User: The target is a peptidyl-prolyl cis-trans isomerase from Cellvibrionales.

Target sequence: MVICQNSAVSFQYTLTDEKGKEIGSSPEDHPLEYIHGLGKIIPGLERALEGKKVGDEVLVTVEPKDAYGEKFDHLINEVPRANFGENEKDLKVGRRFQANTDKGTVTVDIIALTDETVTVDGNHPLAGKTLTFDVKILEVREATKEEIESCSEEEDIKTKH

Starting minibinder: GSESEAEYNLFNKYGRRQIFFIERMLEAFEELYEEYRRKAEETGGKDERIENMLKFLESMIEGAKLALEELRRRQ

Co-folded model of the target and the binder:
């Protein structure tokens, strides 16, 4: 069976940046799953997996427009150090802070520090990066109606807003 | 929610496109803004940390709206 619309796909991956630095990988005993053709994974990867089958290894490089896009400068802002209160001791460049709300979790990265200010970046961590995926296809099957409806409901909810 | 190592796993995020990430971020910042606005009313606008947080949230909200406008224009 080949990967096509509504395929339930299980795969493992290694992700590297333009310089070949490993950003992350799936654990060997925890393959990742998605339903193909529903726009649930980044477009460059989804296109590369079309027509592949179990046992295939796929090496694909995706530019930002087909992955997580470019960074927006206006999502980079400063806040006084004093606003972090007791968390001020934990301030380091590269540190992430999360805020939990009823509508979800927001994460910002610290990208610069002075004695007076903290510069935070609200962009996706992989924004602006060209990414290389080394993918190993482990399983391909038809998704069930229930699986498709669950994923489609999430997408439909966002579209209705 | 932990402050550490919430890595952006490709599939825990469903490999979501940038526009959805920014839409979720905007909604969260708007909710936080309303929370801090109420705190500011309760303190009469005299708590400097609350006022600074409102300024930060305004900047992030404006930035997110501009980003969404740009992404929608590219469609």
């Amino acid at each position: 069976m080949v990967i096509c619309q509504n395929s339930a796909v299980s795969f493992q991956y290694t992700l590297t940046d333009e310089k070949g630095k490993e950003i992350g990988s799936s654990p060997e005993d925890h393959p990742l799953e998605y339903i193909h053709g529903l726009g649930k994974i980044i477009p460059g990867l989804e296109r590369a997996l079309e027509g592949k089958k179990v046992g295939d290894e796929v090496l694909v490089t995706v530019e930002p427009k087909d992955a997580y896009g470019e960074k927006f400068d206006h999502l980079i802002n400063e806040v006084p150090r004093a606003n972090f209160g007791e968390n001020e001791k934990d301030l380091k460049v590269g540190r992430r802070f999360q805020a939990n709300t009823d509508k979800g979790t927001v994460t910002v990265d610290i990208i610069a520090l002075t004695d007076e200010t903290v510069t935070v970046d609200g962009n996706h961590p992989l924004a602006g990066k060209t990414l290389t995926f080394d993918v190993k296809i482990l399983e391909v099957r038809e998704a069930t109606k229930e699986e498709i409806e669950s994923c489609s409901e999430e997408e439909d909810i966002k579209t209705k807003h | 929610g932990s402050e550490s190592e919430a890595e952006y796993n490709l599939f825990n995020k469903y490999g979501r496109r940038q526009i959805f990430f920014i839409e979720r971020m905007l909604e969260a910042f708007e909710e936080l803004y309303e929370e801090y606005r109420r705190k500011a009313e309760e303190t009469g606008g005299k708590d400097e940390r609350i006022e600074n947080m409102l300024k930060f949230l305004e900047s992030m909200i404006e930035g997110a709206k501009l980003a969404l406008e740009e992404l929608r224009r590219r469609q």

Reply: All structures and binding changes here are computed predictions, not experimental observations.

User: The first step is G1A/S4A, at binder positions with no lasting hold on the target. How does it stack up against the starting design?

Reply: Predicted binding is roughly level. The binder shifts, but neither alanine engages the target. The starting design remains the running best.

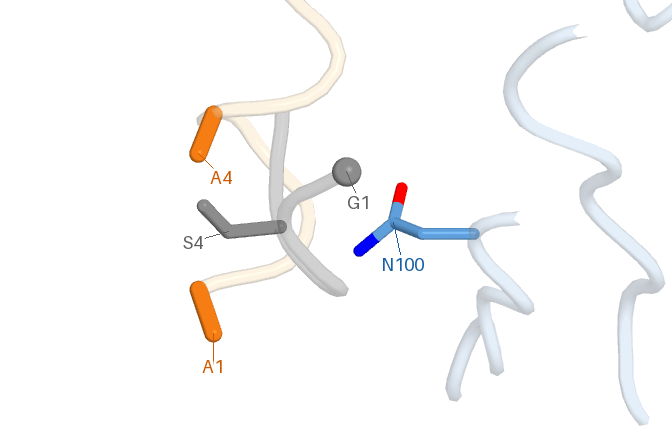
G1A/S4A near target N100, with old side chains gray, new ones orange and target residues blue. Throughout, dashed lines are the polar contacts of just the one model drawn; a bond that most other predictions lack is treated as absent in the text.

User: In helix 2, M60 lies against target L75 and N77, and A67 against target F72. How does binding compare after M60R/A67V?

Reply: It is predicted to be far worse, with no reliable bound arrangement. Burying a charge or crowding F72 could be responsible, but the mutations aren't tested separately.

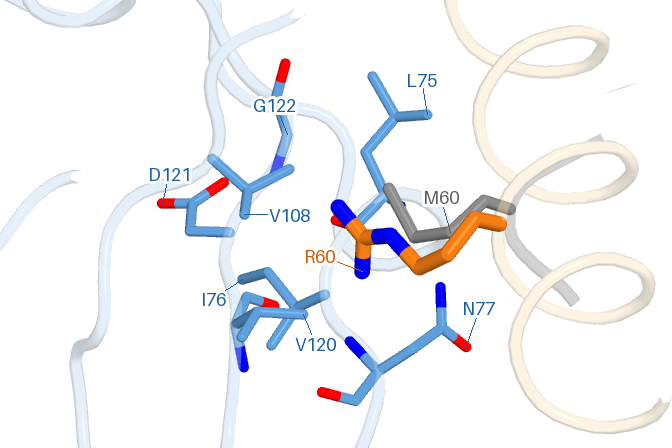
M60R, overlaid on the earlier pose, near target L75, N77 and V120.

User: A28 in helix 1 meets target T101 and V106, while F56 in helix 2 covers target N77, V79 and V120. Would A28Q/F56Q beat the running best?

Reply: Probably not; it is predicted to fall far short. Q28 retains only V106, Q56 only V79, and the binder moves. Glutamine may be too polar for these largely hydrophobic patches.

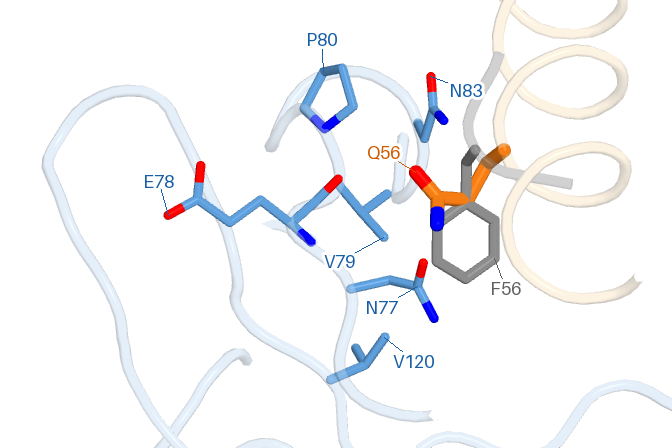
F56Q beside target N77, V79 and V120.

User: Among the binder's loop residues, A6 has no regular partner and F11 rests on target L32. Should I expect A6T/F11V to boost binding?

Reply: No, expect little change. Neither new residue holds the target, but binder N12 takes over L32 as the pose adjusts, perhaps compensating. Neither mutation is kept.

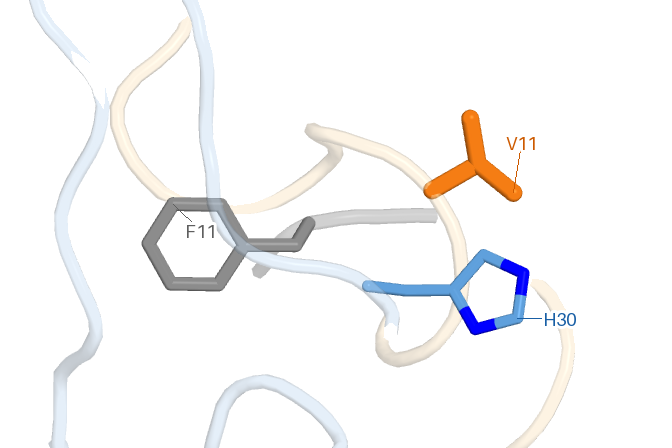
F11V near target H30, with the old binder overlaid on the new pose.

User: E3 in the binder's opening strand is unengaged, and F29 in helix 1 touches target V106. Where does E3T/F29Y stand?

Reply: Ahead in predicted binding, so it becomes the running best. T3 stays unengaged and Y29 keeps V106. The binder resettles, its R17 hydrogen-bonding to target G39's backbone and its F21 reaching target P125. That may explain the gain, though neither mutation can be credited alone.

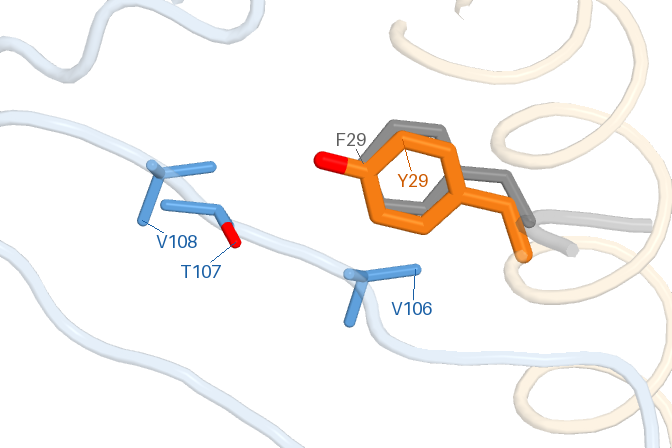
F29Y beside target V106, T107 and V108.

User: I22 in helix 1 contacts target F72. How does the binder compare after I22Y?

Reply: It is predicted to bind worse. Y22 keeps F72, adds target L75 and hydrogen-bonds to target H124's backbone. However, binder R17 and Q18 lose their hydrogen bonds to target G39 and E70, suggesting that the larger ring displaces the binder.

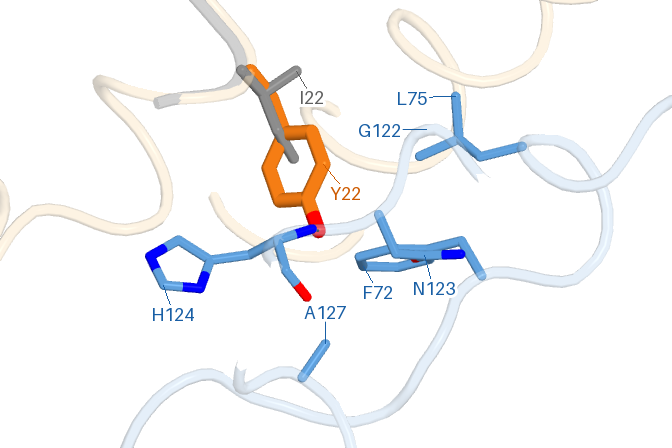
I22Y among target F72, L75 and H124.

User: F11 touches target L32, while Y14 in the same loop has no stable partner. Would F11L/Y14W come out on top?

Reply: Probably not; the prediction falls short. L11 keeps L32, and W14 only grazes target I42 and Y68. Binder Q18 and F21 lose target Y68 and P125, so the altered loop may unsettle helix 1.

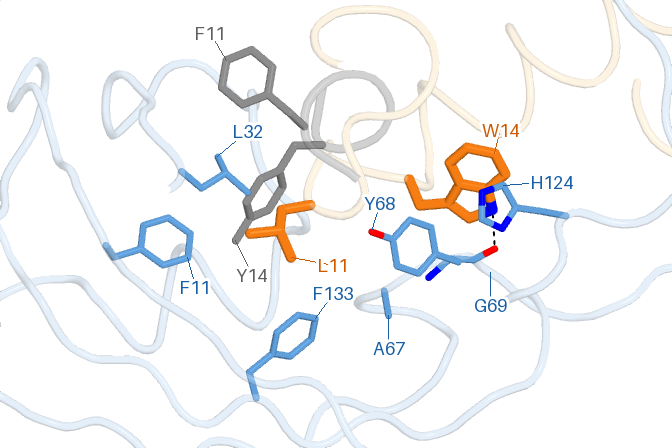
F11L/Y14W near target L32 and Y68, with the old binder overlaid on the new pose.

User: Should I expect a boost from Y14E alone, replacing that unengaged tyrosine?

Reply: No, expect a decline. E14 finds no partner either, and binder R17 and E31 lose hydrogen bonds to the target. Tyrosine might support the loop's shape, but its contacts don't explain the result.

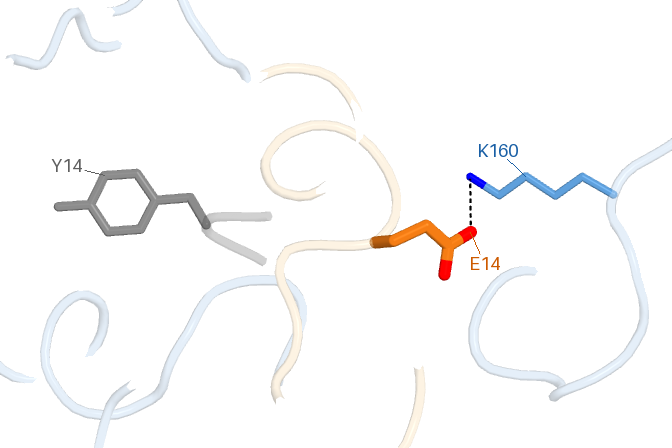
Y14E near target K160, with the old binder overlaid on the new pose.

User: S4 is unengaged, and R24 in helix 1 only brushes target K103 and T105. How does S4P/R24Y stack up?

Reply: It is ahead in predicted binding and becomes the running best. Y24 lies against target G104 and hydrogen-bonds to target T105's backbone. A flat ring plausibly suits glycine's exposed backbone, and it removes a positive charge near K103. P4 has no partner yet could also contribute.

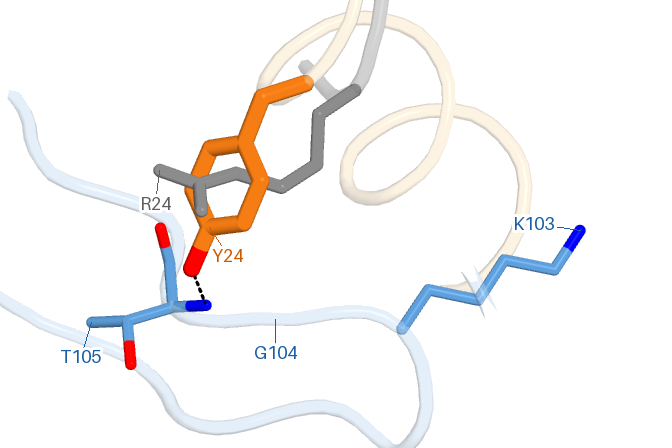
R24Y beside target K103, G104 and T105.

User: S2, in the opening strand, has no lasting target contact. How does binding compare following S2F?

Reply: It is predicted to be better, making this the running best. F2 nestles among target F84, F97, Q98, A99, V106 and V108, and its backbone hydrogen-bonds to target N87. Binder T3 now pairs backbones with target Q98, and P4 meets target D90 and F97. The ring apparently anchors the strand in a hydrophobic pocket.

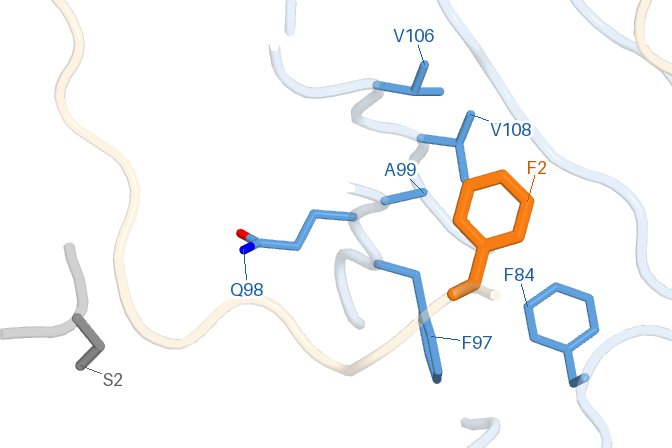
S2F among target F84, F97 and V108, with the old binder overlaid on the new pose.

User: E5, just past that strand, pairs backbones with target R96 and leans on R96 and Q98. Would E5D beat the running best?

Reply: Probably not; they are predicted to be even. D5 keeps the backbone pairing and trades the packing for a salt bridge to target R95, possibly an equal exchange. E5 stays.

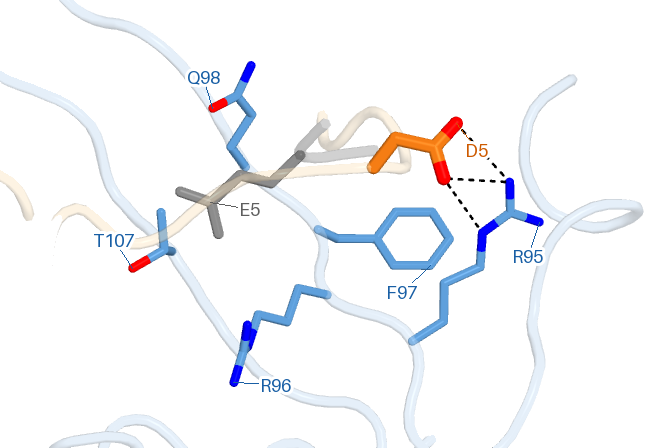
E5D beside target R95, R96 and Q98.

User: Y24 covers target G104 and bonds to target T105. Should I expect Y24P to help binding?

Reply: No, expect a large decline. P24 loses both interactions. Proline also lacks the backbone hydrogen a helix needs, so it may distort helix 1.

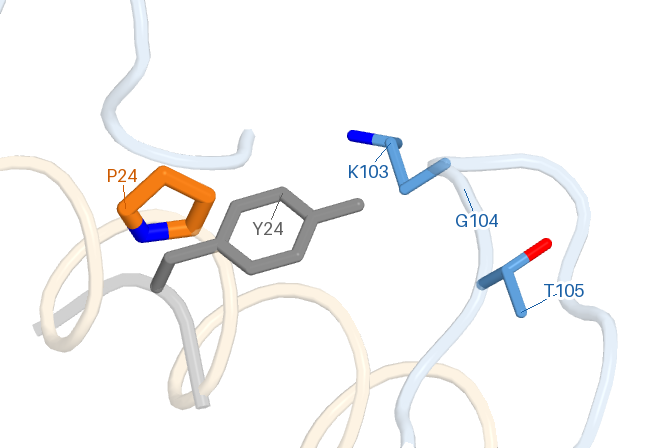
Y24P near target K103, G104 and T105.

User: F2 fills the pocket around target F84 and F97. Where does F2L stand against the running best?

Reply: Behind it in predicted binding. L2 leaves the pocket and merely skims target Y13, I23 and G24. Hydrophobicity alone seems insufficient; leucine may lack the size or flat shape required.

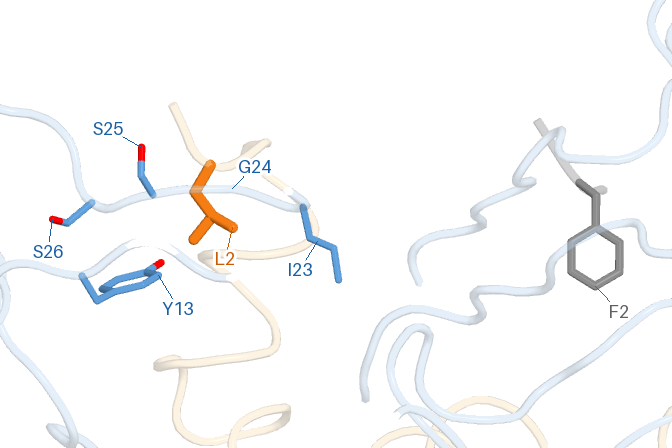
F2L near target Y13, I23 and G24, with the old binder overlaid on the new pose.

User: E5 contacts target R96 and Q98, while loop residue N12 is unengaged. How does binding compare after E5A/N12R?

Reply: It is predicted to be worse. A5 keeps the backbone pairing and adds target F97, while R12 finds no partner. Binder F11 loses target Y13, L32 and F133. That loop rearrangement, or losing an acid near target arginines, could be the cost.

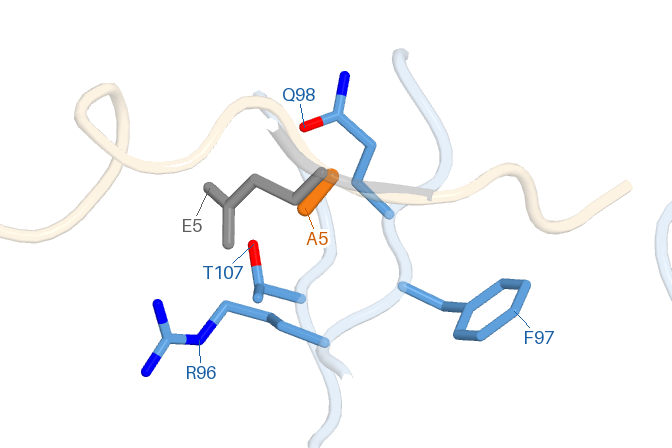
E5A beside target R96, F97 and Q98.

User: N9 in the loop has no regular partner, and A28 now lightly touches target T101 and G104 through V106. Would N9D/A28E bind better?

Reply: Probably not; it is predicted to fall short. D9 stays unengaged. E28 settles against target G104 and T105, while binder Y24 loses G104 and R17 loses target K40 and I42. Glutamate may crowd the tyrosine, though D9 could share the blame.

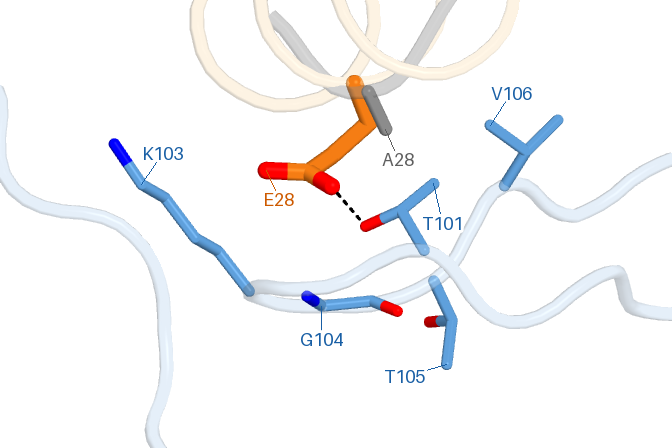
N9D/A28E, showing position 28 beside target T101, G104 and T105.

User: Should I expect a boost from F2W, at the ring held by target F84, F97 and their neighbors?

Reply: No, expect about the same binding. W2 keeps the same pocket partners and the backbone bond to target N87. The pocket seems to accept either aromatic without rewarding extra bulk. F2 stays.

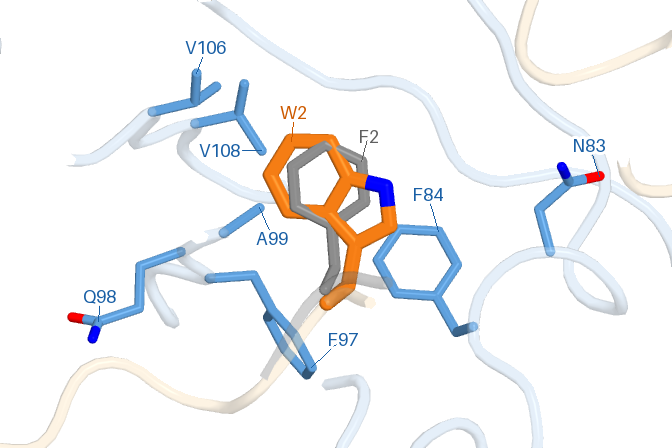
F2W among target F84, F97, V106 and V108.

User: How does Y24Q stack up, replacing the ring that contacts target G104 and T105?

Reply: It is behind in predicted binding. Q24 holds neither residue. Since glutamine suits helices, this suggests that tyrosine's own contacts matter, beyond keeping the helix intact.

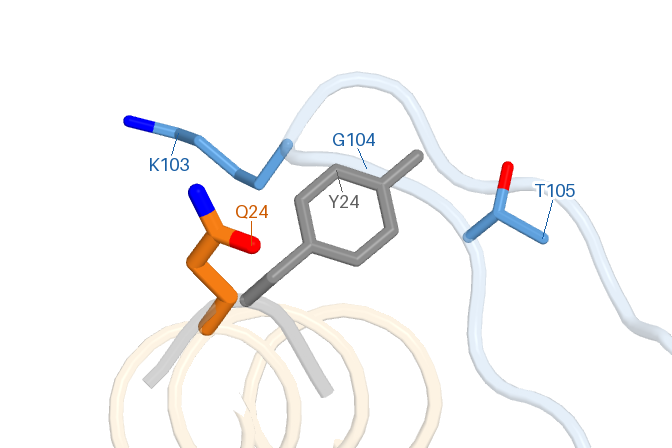
Y24Q near target K103, G104 and T105.

User: Which design is best overall, and what does this target want?

Reply: The best carries S2F/E3T/S4P/R24Y/F29Y. It is predicted to bind far better than the start, with a confidently modelled interface.

Final sequence: GFTPEAEYNLFNKYGRRQIFFIEYMLEAYEELYEEYRRKAEETGGKDERIENMLKFLESMIEGAKLALEELRRRQ

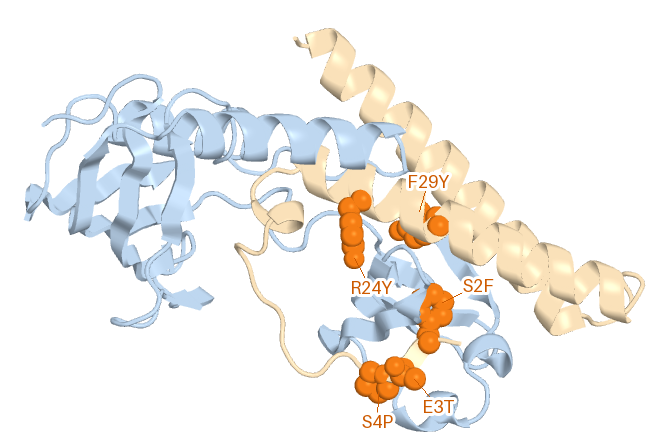
The final complex, with the target pale blue, the binder pale orange and side chains that differ from the start as orange spheres.

The predictions favor phenylalanine or tryptophan at binder position 2, filling the target's F84/F97 pocket, with positions 3 and 5 pairing backbones with target Q98 and R96. Either acid suits position 5. In helix 1, they favor tyrosine at 24 against target G104 and T105, isoleucine over tyrosine at 22, and an aromatic retained at 29 beside target V106.

Paired mutations suggest, less firmly, keeping A28 small, F56 and M60 hydrophobic against the target surface around L75, V79 and V120, and A67 small beside target F72. The predictions disfavor leucine at 2, proline or glutamine at 24, glutamate at 14, and new contacts that come at the expense of the hydrogen bonds from binder R17 and Q18.